# Side-chain changes in a minibinder against an Oceanospirillaceae cation transporter

The target was a cation transporter from Oceanospirillaceae.

Target sequence: MDTHKIGINEAFLVKRKLKLSGLKEQNLEELTAEIQLIRGIDTVGFDSTRERMQVSYDASITSIDSILQVLKQHSVEPKKGWWNQYKLGWDRQIDQNVRDNAKHVPHCCSKPPPGH

Starting binder sequence: SLALAMRRFRRGLRQVMRIHRLMQRIVRDALRQGKINDEEMRDAREDIGLFIEFLTQRVIVNFMNDLNQ

Folding the sequences together gives this model.
Amino acid sequence: MDTHKIGINEAFLVKRKLKLSGLKEQNLEELTAEIQLIRGIDTVGFDSTRERMQVSYDASITSIDSILQVLKQHSVEPKKGWWNQYKLGWDRQIDQNVRDNAKHVPHCCSKPPPGH
Amino acid sequence: SLALAMRRFRRGLRQVMRIHRLMQRIVRDALRQGKINDEEMRDAREDIGLFIEFLTQRVIVNFMNDLNQ
């Protein structure tokens, strides 16, 4: 017997952890409230000591880029670094793949995914 | 059938293990090349763990669904 939250499809739920630059403790409450207004957000939390955000969302409804846009309005951005940029690319690609699957888009490409 | 479900389950787990090994290799190569330091490597391995957990859970769910057919 499955227990499901109303409005969130667990099959499309993704969890993200992102290191940030510019995170200020005084802005955490406002940031949390604004991100939670994005349709499709399940959870959001900040760890100001480690400068991290943890978020879960239904990727068929929203994406990491929607969250990054709210962060940018408060001068917060992903921490620079090779791995952080590489991982963000993965997050975006997965968001797009989930969105495409949710729309029942016919398979139009048989090519393998990009290298790396 | 149970035999088909087990075959799909094993195939799914092998694919997750391949992805895990690839991502660990990417992180090790990045550390060796000086693109990341030890702290960043530990963060990257934690990120890999979350991703692998997500993939593994999907394989398990698919297996349980196959058993209910």

Every structure and every effect on binding described here was predicted by computation, not measured.

## Target contacts of binder helix 2

The first variant had asparagine in place of binder Asp47, which formed a salt bridge with target Lys17, hydrogen-bonded to target Trp83, and lay against that tryptophan and target Lys87. The result was a large predicted loss relative to the starting design. No reliable binding arrangement emerged, but the two side chains are similar in size, which suggested that the carboxylate's charge or hydrogen bonding mattered.

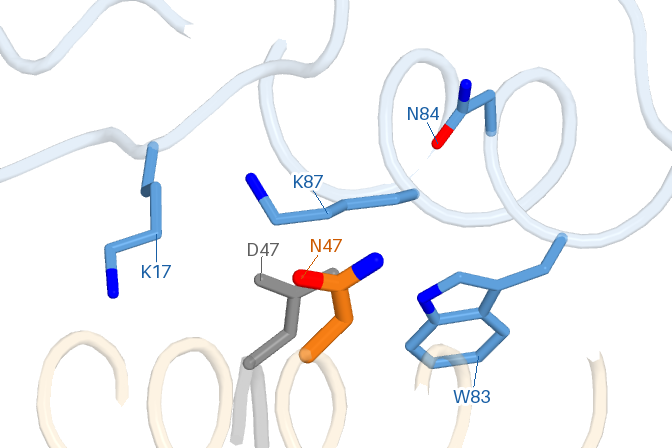
Asparagine (orange) in place of binder Asp47 (gray), with target Lys17, Trp83, Asn84 and Lys87 in blue. In every panel, a dashed line is a polar contact in that particular model; the description keeps to bonds found in a majority of the models.

Isoleucine in place of binder Ala44 altered another contact with target Trp83. This variant underperformed the start in silico. It could not be positioned with confidence; possibly the branched side chain needed more room than the tryptophan allowed.

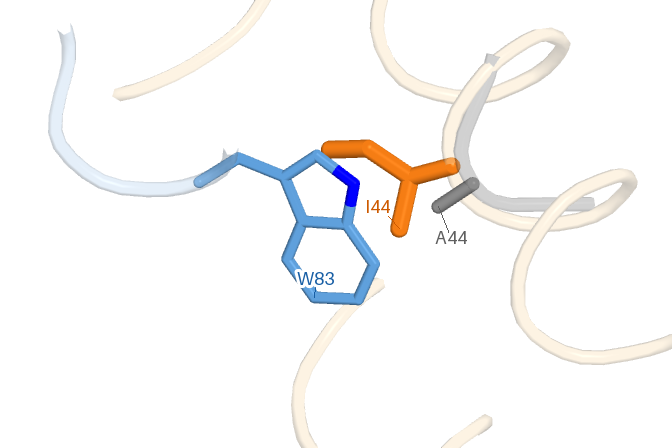
Isoleucine in place of binder Ala44, with target Trp83.

Farther along the helix, glutamine was put in place of binder Arg58, which only grazed target Ala11. The prediction was essentially unchanged, and the start remained the running best. Glutamine made the same marginal contact, so little seemed to depend on this side chain in that arrangement.

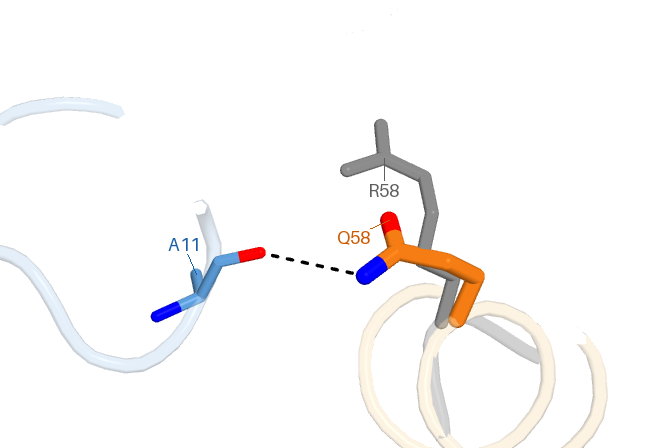
Glutamine in place of binder Arg58 near target Ala11, with the old binder superimposed on the new pose.

## Around target Trp82 and Trp83

In binder helix 1, threonine was tried in place of Ile26, which rested on target Trp82. The calculation favored this variant, and it became the running best. Thr26 touched both Trp82 and Tyr86 of the target, and the binder shifted. Binder Met23 reached target Tyr86 and binder Leu55 reached target Ile94, while binder Glu46 lost its salt bridge to target Lys17. The smaller side chain may have let the helix settle more comfortably against the aromatic rings.

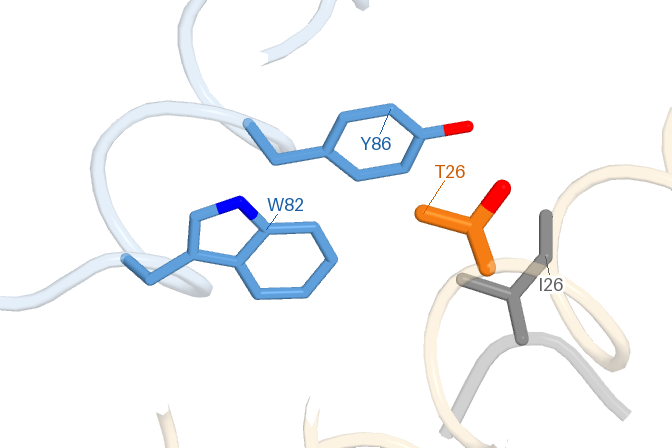
Threonine in place of binder Ile26, with target Trp82 and Tyr86.

With Thr26 retained, alanine went in place of binder Val27, a contact of target Trp83. A predicted gain made this the new running best. Ala27 still touched the tryptophan, and the salt bridge from binder Glu46 to target Lys17 returned. A methyl group was apparently enough here, and removing valine's branches probably eased the fit.

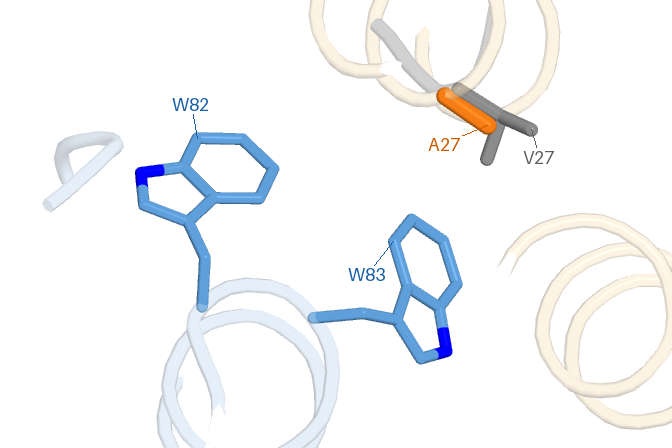
Alanine in place of binder Val27, with target Trp82 and Trp83.

The next variant had glutamate in place of Ile36, a binder loop residue that lay against target Trp82. It was strongly disfavored by the calculation. Glu36 kept that contact and added hydrogen bonds to the backbone of target Trp82 and Trp83. These may not have repaid the cost of stripping water from a carboxylate at a hydrophobic site.

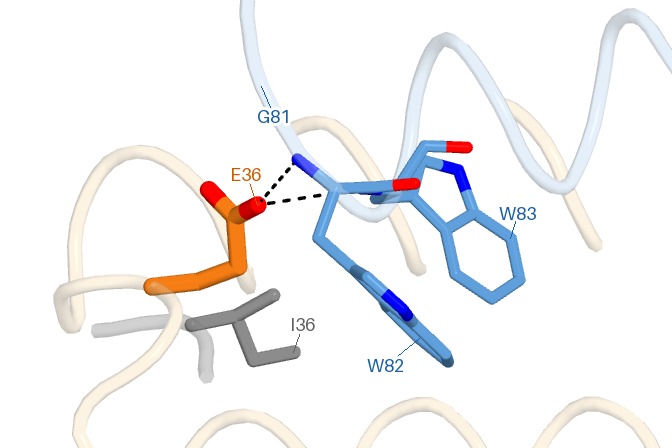
Glutamate in place of binder Ile36, with target Gly81, Trp82 and Trp83.

## The target strand and neighboring surfaces

Lysine was placed in helix 2 in place of binder Gln57, which had no persistent contact with the target. This variant far outperformed the running best in silico and replaced it. Lys57 hydrogen-bonded to the backbone of target Glu10 and Leu13 and lay against target Ala11. Its long side chain, ending in a hydrogen-bond donor, plausibly anchored the helix to backbone carbonyls at the start of the target strand.

The binder also moved. Its Glu39 gained a salt bridge to target Lys19, its Asp43 settled against the same lysine, and its Leu50 met target Lys15, while its Met23 left target Trp83 and Tyr86. Some of the benefit may have come from this repositioning.

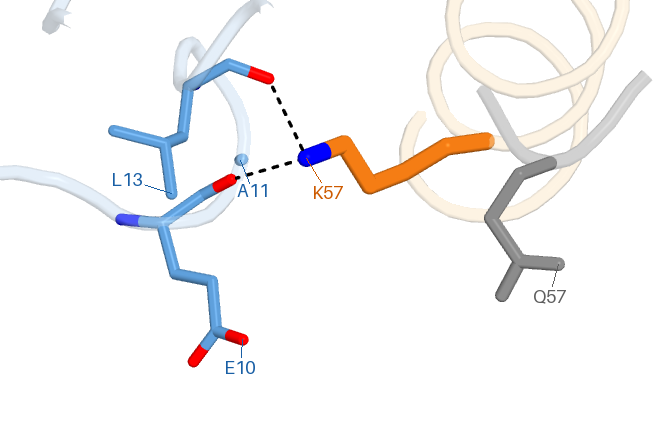
Lysine in place of binder Gln57, with target Glu10, Ala11 and Leu13.

The binder, now carrying Thr26, Ala27 and Lys57, next received phenylalanine in place of Leu55, which touched target Pro106. The two designs were about level in silico, and leucine was kept. Phe55 contacted target Trp90 and Ile94 instead, apparently trading one hydrophobic contact for others of similar worth.

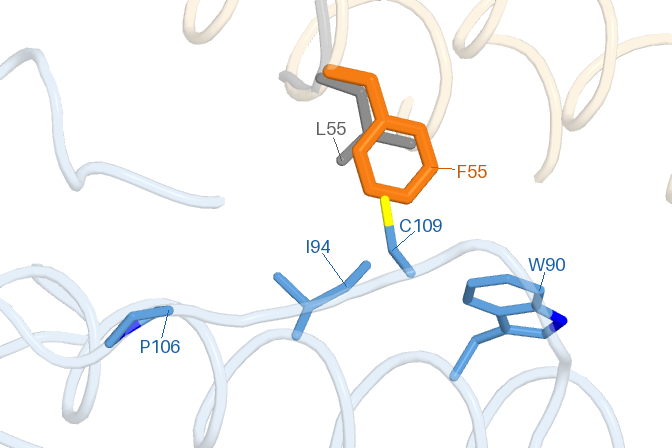
Phenylalanine in place of binder Leu55, with target Trp90, Ile94, Pro106 and Cys109.

Tyrosine was then tried in place of binder Glu46, which formed salt bridges with target Lys17 and Arg52. A large predicted loss followed. Tyr46 leaned on target Lys17 but could make neither bridge, and the recently gained contacts of binder Glu39, Asp43 and Leu50 disappeared. Binder Asp47 did pair with target Lys17, and binder Leu55 touched target Ile94, yet this basic patch seemed to need a negative partner at binder position 46.

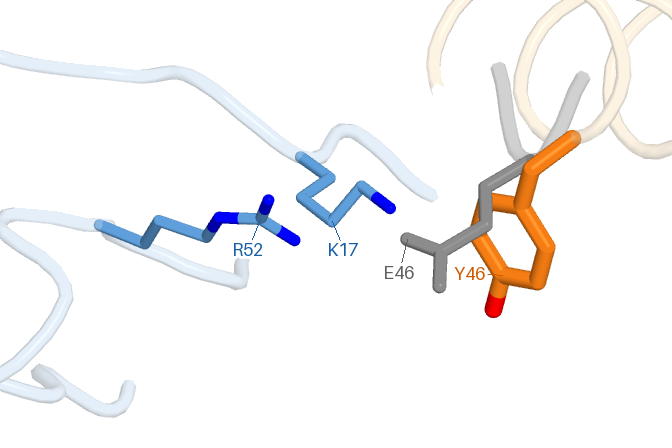
Tyrosine in place of binder Glu46, with target Lys17 and Arg52.

## The target's aromatic helix and strand lysines

Back in helix 1, tyrosine went in place of binder Thr26, which touched target Trp82 and Tyr86. The variant underperformed the running best by a wide margin in silico. Tyr26 touched the same residues, so the contacts alone did not explain the result. Since threonine had also surpassed isoleucine, a preference for a small side chain was a reasonable inference.

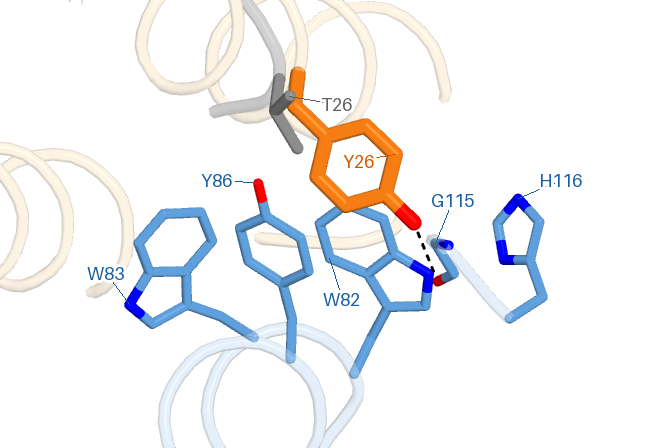
Tyrosine in place of binder Thr26, with target Trp82, Trp83, Tyr86, Gly115 and His116.

Lysine in place of binder Glu53 changed a helix 2 residue that formed a salt bridge with target Lys15. The calculation disfavored it. Lys53 found no lasting partner, and binder Glu39, Leu50 and Phe54 lost their respective contacts with target Lys19, Lys15 and Phe12. Repulsion from target Lys15 may have loosened the helix along the strand.

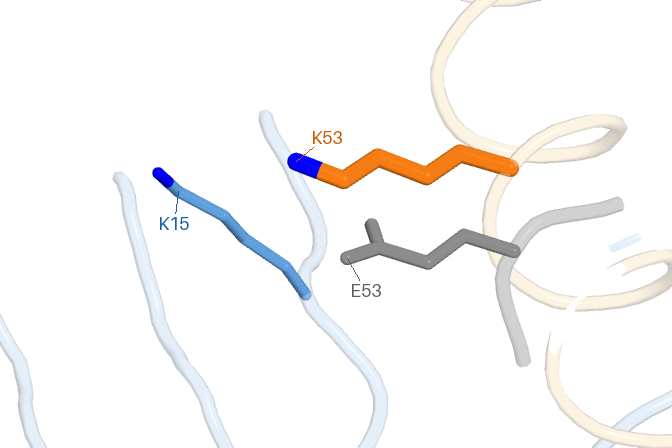
Lysine in place of binder Glu53, with target Lys15.

Asparagine in place of binder Asp47 was then examined in the current running best. Here the aspartate hydrogen-bonded to target Trp83 and lay against it and target Lys87, but had no salt bridge to target Lys17. The predicted loss was again large. Asn47 kept only the contact with target Lys87, and binder Ile36 parted from target Trp82. The salt bridge could not account for both results; more likely, the carboxylate's hydrogen bond to target Trp83 helped hold this region together.

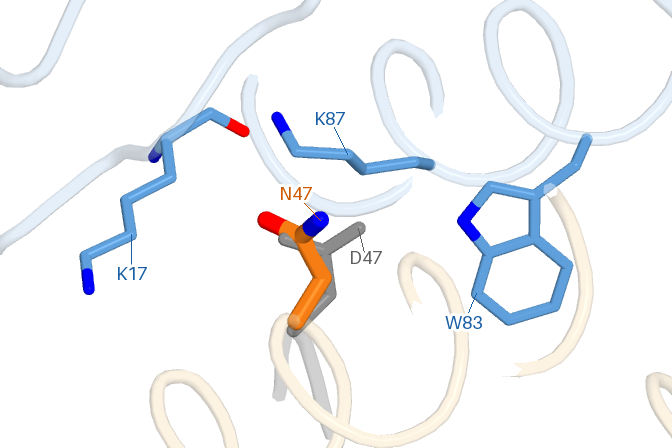
Asparagine in place of binder Asp47, with target Lys17, Trp83 and Lys87.

Another variant carried serine in place of binder Ala44, against target Trp83. It produced no appreciable predicted change, and alanine stayed. Ser44 preserved the contact. Together with the isoleucine result, this suggested that size mattered more than polarity here.

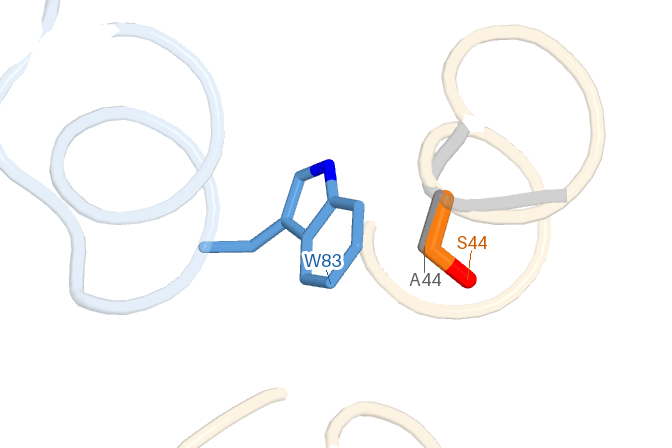
Serine in place of binder Ala44, with target Trp83.

In the binder loop, phenylalanine was put in place of Ile36, which rested on target Trp82. This variant underperformed in silico. Phe36 reached both Trp82 and Trp83 of the target, so lost contact was not the explanation. The rigid ring may have fitted the space less well than an aliphatic side chain.

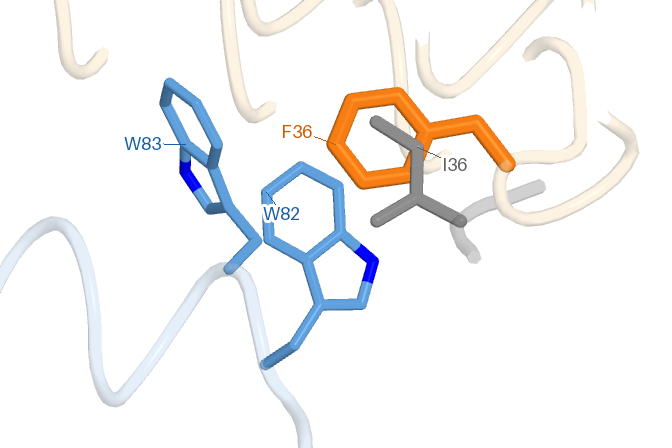
Phenylalanine in place of binder Ile36, with target Trp82 and Trp83.

Aspartate in place of binder Ala30 altered a helix 1 contact with target Trp82. The calculation strongly disfavored the change. There was no dependable model of the complex to inspect, but a larger, charged group was probably hard to accommodate against the indole ring.

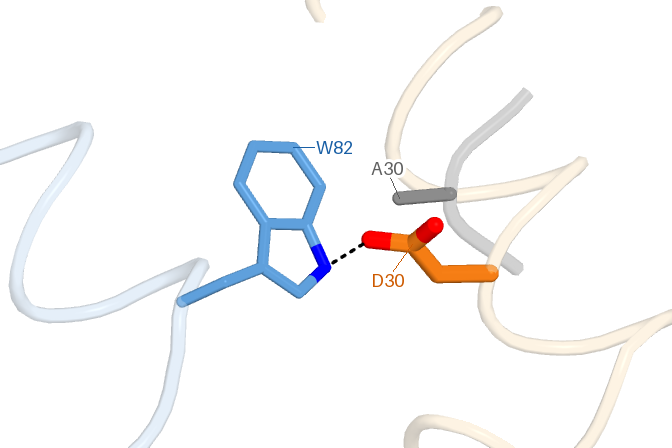
Aspartate in place of binder Ala30, with target Trp82.

Aspartate was also tried in place of binder Glu53, the salt-bridge partner of target Lys15. The outcome was about neutral in silico, and glutamate was retained. Asp53, like Lys53, made no stable target contact. The bridge itself therefore seemed dispensable, and the loss with lysine more likely arose from introducing a positive charge.

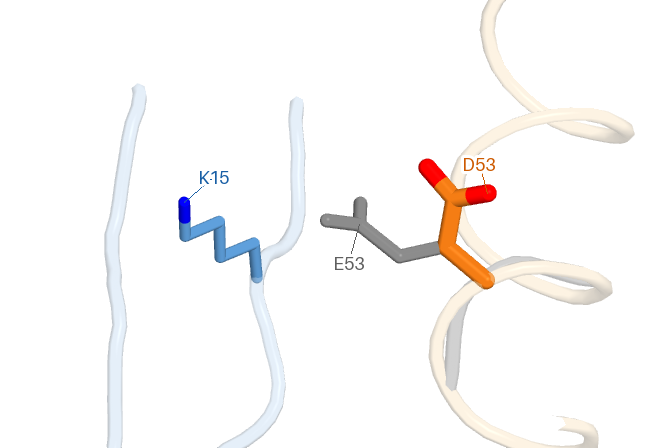
Aspartate in place of binder Glu53, with target Lys15.

## The interface as a whole

The best design overall had threonine in place of Ile26, alanine in place of Val27 and lysine in place of Gln57. It far outperformed the start in silico, and its interface was predicted with confidence.

Final binder sequence: SLALAMRRFRRGLRQVMRIHRLMQRTARDALRQGKINDEEMRDAREDIGLFIEFLTKRVIVNFMNDLNQ

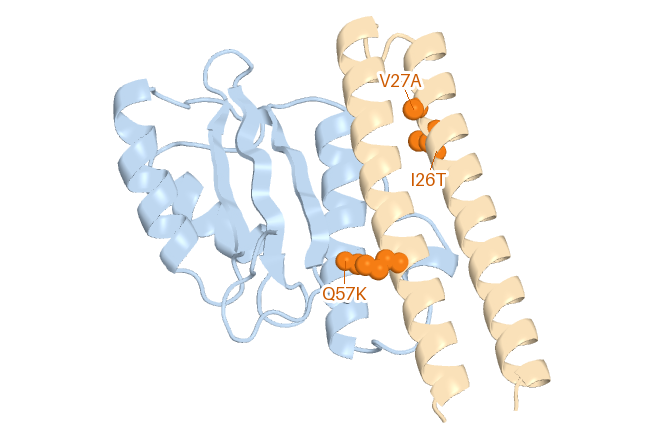
The whole final complex, with the target in pale blue, the binder in pale orange and the side chains that differ from the start as orange spheres.

Against target Trp82, Trp83 and Tyr86, the predictions favored compact binder residues: threonine at 26, alanine at 27 and 30, and alanine or serine at 44. Beside them, they favored an aliphatic isoleucine at 36 and a hydrogen-bonding aspartate at 47. Binder Phe51 and Phe54 covered the hydrophobic surface around target Ile94, although neither was varied, and binder position 55 accepted leucine or phenylalanine.

Along the target's basic strands, the predictions favored an acidic binder face, with glutamate at 46 and either acid at 53, supported in the model by Glu39 and Asp43. Beyond that patch, they favored lysine at binder position 57, donating hydrogen bonds to the target backbone. The binder changes to avoid, by these calculations, were added bulk at 26, 27 or 44, a carboxylate at 30 or 36, an aromatic ring at 36 or 46, a neutral amide at 47, and a positive charge at 53.